# Fitting a Helical Minibinder to RsmD

An arginine stands at the end of a strand on the target, its long, positively charged side chain following directly on a hydrophobic run of valine, leucine and isoleucine. The target is the 16S rRNA (guanine(966)-N(2))-methyltransferase RsmD from Bacteroidota, and a 66-residue minibinder meets it with two helices.

Target sequence: MRIITGEFKGRRFDIPRSFKARPTTDFAKENIFNVLNGYIDFEGATALDLFAGTGSISLELLSRGCAQVVSVEADRDHYQFIRQCMAKINTENSVLIRGDVFRFLKSCHQHFDLVFADPPYALERLPELPDLVLNGDLLSPEGIFVLEHGKKEDFSSHPRFFEHRSYGSVNFSLFR

Starting binder: QERSEYAEDLREEIARILRLLAKPKNPERFANLFFALLYLMEELAEEEEEEEEEEEREEEHEGHEQ

Predicted starting complex, target first:
Amino acid sequence: MRIITGEFKGRRFDIPRSFKARPTTDFAKENIFNVLNGYIDFEGATALDLFAGTGSISLELLSRGCAQVVSVEADRDHYQFIRQCMAKINTENSVLIRGDVFRFLKSCHQHFDLVFADPPYALERLPELPDLVLNGDLLSPEGIFVLEHGKKEDFSSHPRFFEHRSYGSVNFSLFR
Amino acid sequence: QERSEYAEDLREEIARILRLLAKPKNPERFANLFFALLYLMEELAEEEEEEEEEEEREEEHEGHEQ
């Protein structure tokens, strides 16, 4: 796993082979962040990384200058790996929560400039995520929700949807 | 055991956030950390309540189970 741009550009972290999470490819990550550069100033922004996995998105957000990145991960081994990565970059801007995303979304009252969700593609409740995030009042006035999903999902009919990007089998739907 | 680990993970992160809040910083950083702390404290309180309920059920089971 590699950080592409920003303060920690070029830092690498070896993902344990026992991990079952599928990381977003460097190609897909680079492309979605290029899109987001057109909408978001990362310097000083607050971000939420739902289903943080190995922490790839969280680390990139920190590297690009986010003032706070809240990362939610339910798997203890992934959570501990992310904690080790955050310690290695010696950041004070990370908040790391081991927990269920759906429980987190019920309880969170903080607003974010960016919410990113990379759920397992097989997650049955994946189609619920746009409404849970958007109706949960988690976005700041100019905030964006980015949802990574597979080919099966089509959110283009959602009233707050505004953009879709596809990079191979990886799809991103953007909401505001 | 997994529940005990969950509460311990919450306590560790709460402690880390409290150490960050003790440093003089700008108001935006304090607000962001304070909201995170509130979430974590609520989660810990709820988790501790569930542990107490579980202990009460186990005690009733041991004391009155036939």

All structures and effects on binding described here are computed, not measured. Each design is compared with its parent, the best binder up to that point.

## The first helix and the target's arginines

If D9F is introduced into the binder, predicted binding weakens greatly. In the parent, D9 on the first helix forms salt bridges with target R76 and R98 and rests against target Y79. Phenylalanine adds bulk and cannot form those bridges, but the model finds no reliable placement for this binder, so the cause is uncertain.

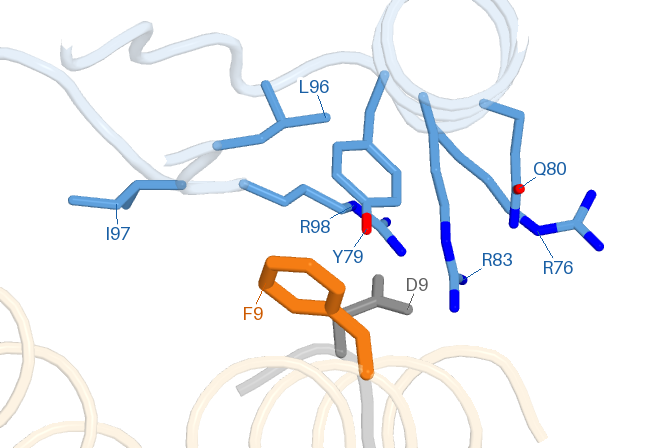
Binder D9F, with the old side chain in gray, the new one in orange and target residues, including R76, Y79 and R98, in blue. Here and below, any dashes link polar atoms that lie close in one sampled model; some don't hold up in repeat predictions, and the text doesn't count them.

The next design carries E12D and is predicted to bind more strongly than the parent. Both acids only graze target R83, so the local contacts do not explain the gain, although binder N32 acquires a hydrogen bond to target Q110. E12D is carried forward in the new parent.

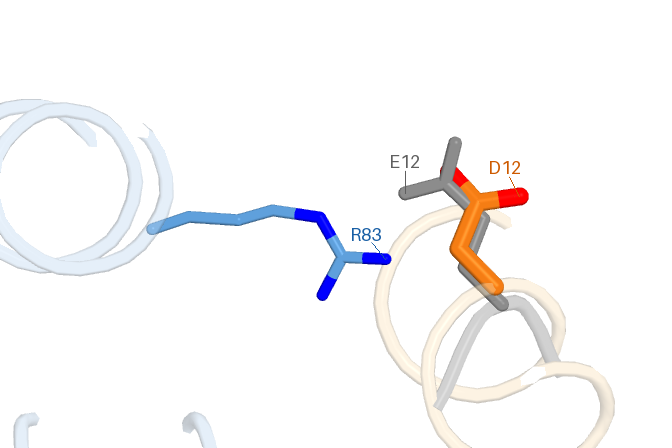
Binder E12D beside target R83.

Modelled binding under D9N and F35S together is impaired. Binder N9 stays against target Y79, but loses the hydrogen bond to Q80 and trades the R98 salt bridge for a hydrogen bond. On the second helix, F35 lay against target H109, whereas S35 meets Q110. The lost charge, the lost ring or both could be responsible.

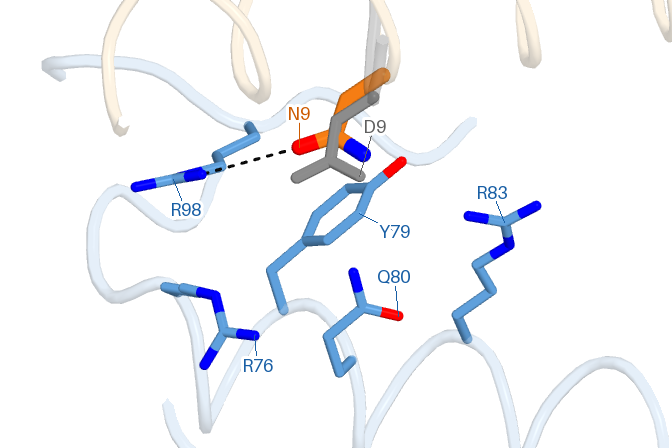
Binder D9N among target R76, Y79, Q80, R83 and R98.

With E2D and E28R, the binder is expected to engage the target about as before. Binder D2, in a loop, gains a salt bridge to target R98 where E2 had no lasting contact. Binder R28 pairs with target D113, whereas E28 only brushed T46. The added bridges bring no evident benefit, and neither substitution is kept.

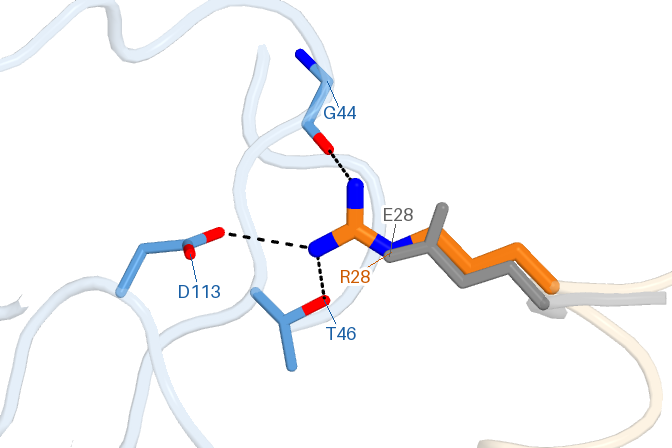
Binder E28R near target G44, T46 and D113.

## Aromatic contacts along the strand

In the calculations, Y6H leaves binding essentially unchanged. Like tyrosine, histidine at this first-helix position lies against target R98 and hydrogen-bonds to its backbone. Either polar ring appears to serve, and the parent keeps Y6.

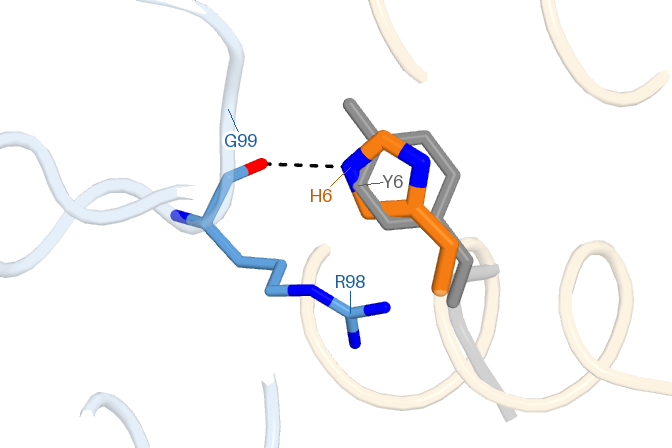
Binder Y6H beside target R98 and G99.

If Y39F is introduced, predicted binding falls sharply. Y39, on the binder's second helix, nestles against target I97, F104 and S107. Without its hydroxyl, the ring touches target R103 in place of S107. The first helix changes too: binder D9 no longer rests on target Y79 and R98, and binder Y6 shifts its hydrogen bond off the R98 backbone. The cost may lie in this wider rearrangement, and the parent stands.

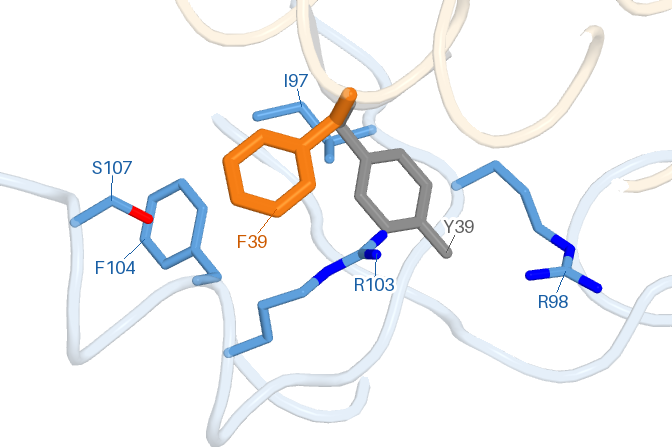
Binder Y39F near target I97, R103, F104 and S107, with the old binder superimposed on the new pose.

## The edges of the interface

A design combining E5Q and N32I is predicted to bind more weakly than the parent. Binder E5 formed a salt bridge with target R76, but neutral Q5 has no stable partner. On the second helix, I32 gives up asparagine's hydrogen bond to target Q110 and leans on target T46 and Q68. The comparison cannot apportion the loss between the substitutions.

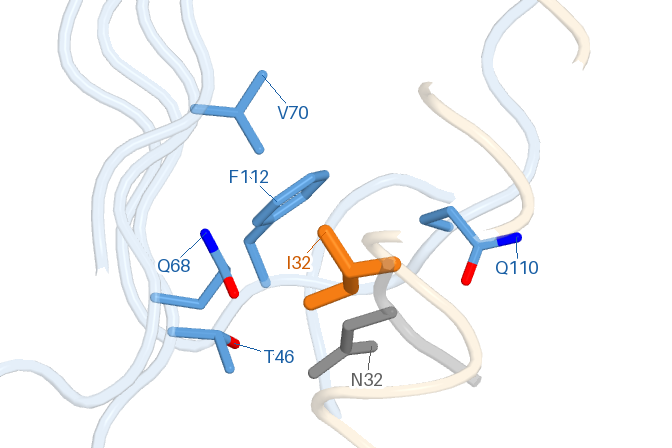
Binder N32I among target T46, Q68, V70, Q110 and F112.

Computed binding under E5H is impaired. Histidine still lies against target R76, but a hydrogen bond replaces the salt bridge. Together with the E5Q design, this suggests that a negative charge is useful while binder position 5 faces that arginine.

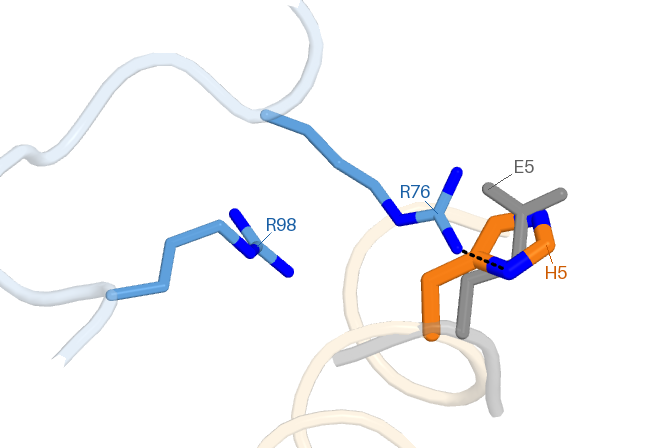
Binder E5H with target R76 and R98.

## The central strand and its flanks

Carrying R16V and L33F, the binder is predicted to hold the target much as before. Binder R16 hydrogen-bonded to the backbone of target S94, whereas the short valine makes no persistent contact. Binder L33 only skimmed target Q68 and V95, and the larger F33 settles against both and against N93. A loss and a gain may cancel, or both may be unimportant. Neither substitution is retained.

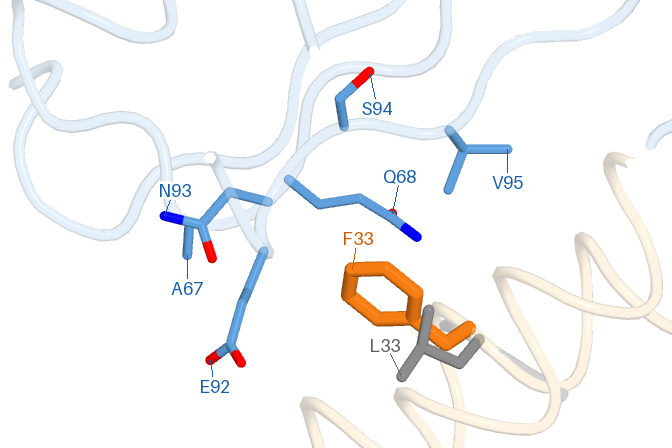
Binder L33F near target Q68, N93 and V95.

The calculations predict that E13S with L33Y weakens binding greatly. Binder S13 keeps the hydrogen bond to the backbone of target L96 and adds one to Y79, but loses glutamate's packing against L96 and its salt bridge to R83. Binder Y33 contacts target Q68 and V95 and bonds to the backbone of E92, as binder R29 loses its own bond there. Either the missing acid or the displaced arginine could matter.

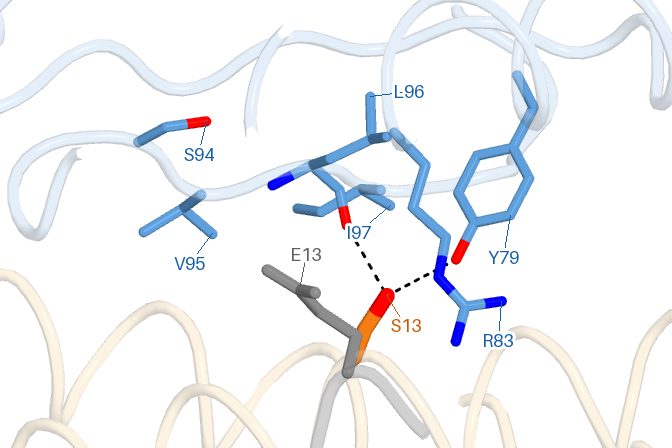
Binder E13S facing target Y79, R83 and the strand around L96.

If D9N is introduced alone, binding is expected to weaken greatly. Asparagine is nearly the size of aspartate, yet it retains only the contact with target Y79, losing those with Q80 and R98. Charge therefore seems important here in this parent. The earlier pairing with F35S did less harm, for reasons the contacts leave unclear.

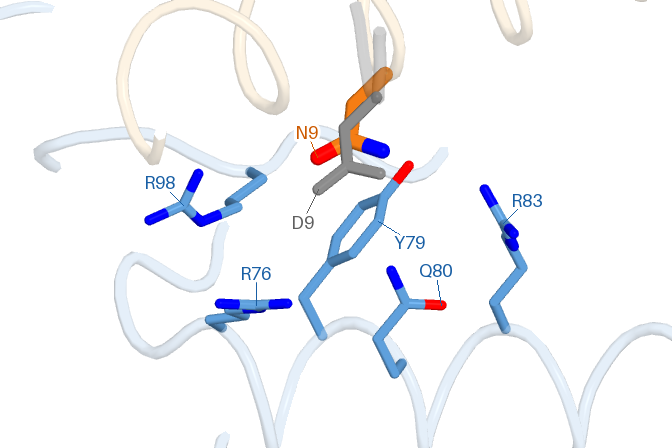
Binder D9N with target R76, Y79, Q80, R83 and R98.

Evaluated by itself, E28R gives a design predicted to bind about as strongly as the parent. Glutamate scarcely reached target T46, and arginine finds no regular partner. Binder position 28 probably tolerates charge reversal because it is peripheral, and the parent keeps E28.

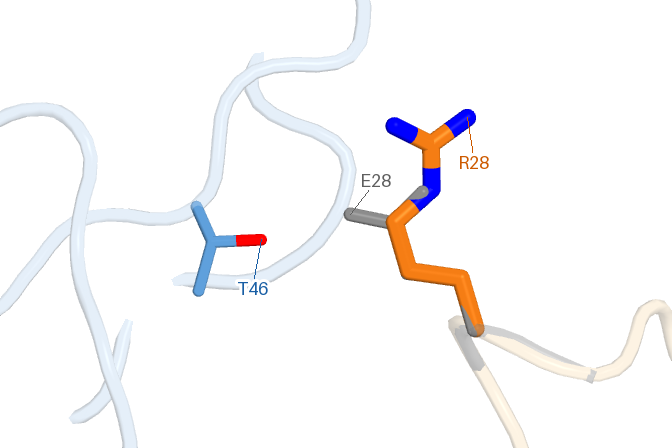
Binder E28R beside target T46.

Predicted binding under L33R is severely impaired. Arginine exchanges leucine's light contact with target Q68 and V95 for a hydrogen bond to the backbone of target E92, and binder R29 again loses its bond there. That exchange appears in the Y33 and R33 designs but not in the tolerated F33 design, suggesting that a hydrogen-bond donor here competes harmfully with R29.

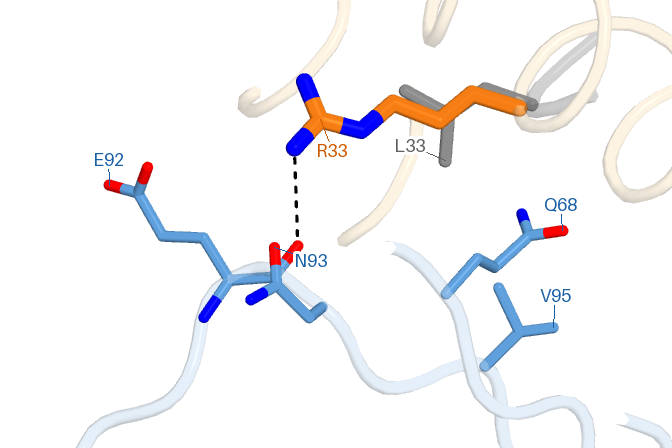
Binder L33R among target Q68, E92, N93 and V95.

## The second helix's contact face

With N32I and Y39F together, the binder is predicted to bind the target more readily. Binder I32 loses the hydrogen bond to target Q110 but lies against both Q110 and Q68. Binder F39 keeps target I97 and F104, leaves S107 and adds G99 and R103. On the first helix, E5 parts from target R76, while Y6 moves onto target R76 and D77.

Y39F alone was very costly in the same parent, so N32I changes what that substitution does. The two nonpolar side chains may jointly support a different seating of the helices. Both are carried forward.

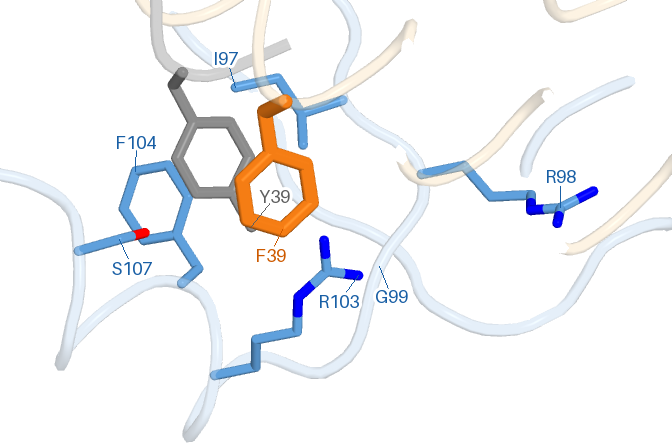
Binder Y39F against target I97, G99, R103 and F104.

## Helix against helix

In the new parent, E5H is computed to leave binding about unchanged. Binder E5 now hydrogen-bonds to target Q80, which histidine only grazes. With no salt bridge to target R76 left to lose, the substitution plausibly escapes its earlier penalty. It is not kept.

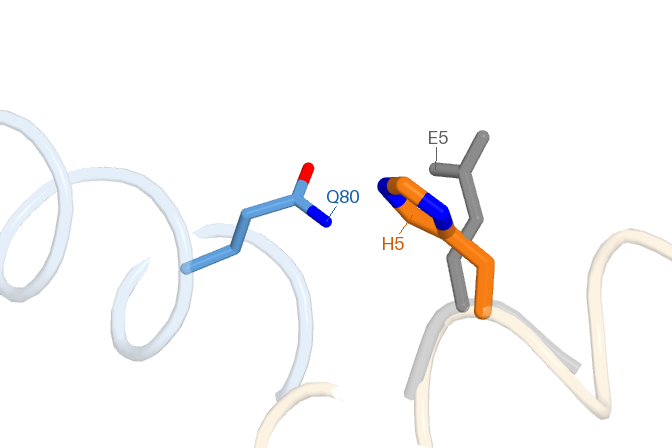
Binder E5H beside target Q80.

If D9N is introduced into this parent, predicted binding stays about the same. Binder N9 preserves aspartate's packing against target Y79, Q80 and R83, but loses the Q80 hydrogen bond and the R83 salt bridge. Binder D12 and E13 also pair with target R83 in the parent, which may make this charge dispensable. The parent keeps D9.

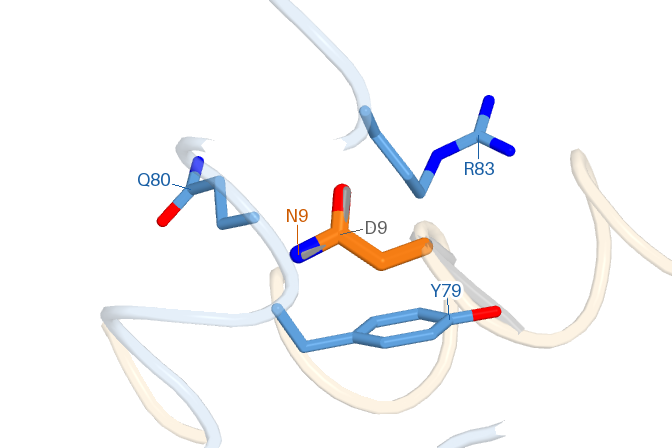
Binder D9N against target Y79, Q80 and R83.

## The whole interface

The best design overall carries E12D, N32I and Y39F. It is predicted to bind far better than the starting binder, and its interface is modelled with confidence.

Final binder: QERSEYAEDLRDEIARILRLLAKPKNPERFAILFFALLFLMEELAEEEEEEEEEEEREEEHEGHEQ

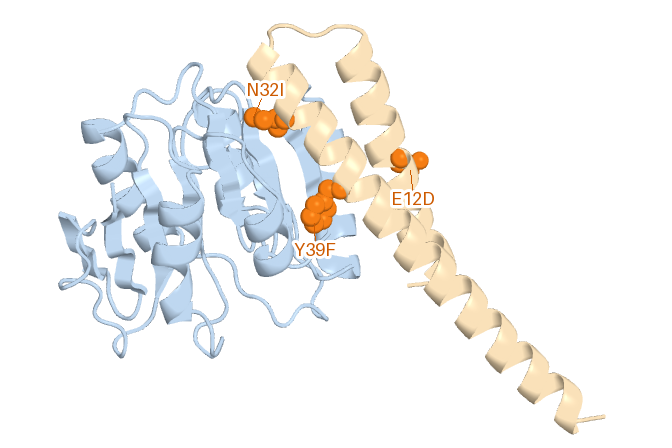
The final complex, with the target in pale blue, the binder in pale orange and the side chains changed by E12D, N32I and Y39F as orange spheres.

The predictions favor a nonpolar second-helix face bordered by acids. Binder F35, A36, F39 and L40 cover the region around target I97 and F104, while binder I32 lies against target Q68 and Q110. Phenylalanine at binder position 39 is favored alongside I32, but with N32, tyrosine is much preferred. Binder E42, E43, E47 and E50 pair with target arginines among R76, R98 and R103, although no substitution tests them.

On the binder's first helix, the predictions favor aspartate over glutamate at position 12, with D9 and E13 joining it around target R83. Position 6 accepts either polar ring tried. Acids at positions 5 and 9 seem to matter when they pair with target R76 and R98, and less once the contacts shift.

The predictions argue against phenylalanine at binder position 9 and arginine, and perhaps tyrosine, at position 33, where a nonpolar side chain leaves R29 bonded to the target backbone. They also caution against assuming that a substitution behaves the same way once other parts of the interface have changed.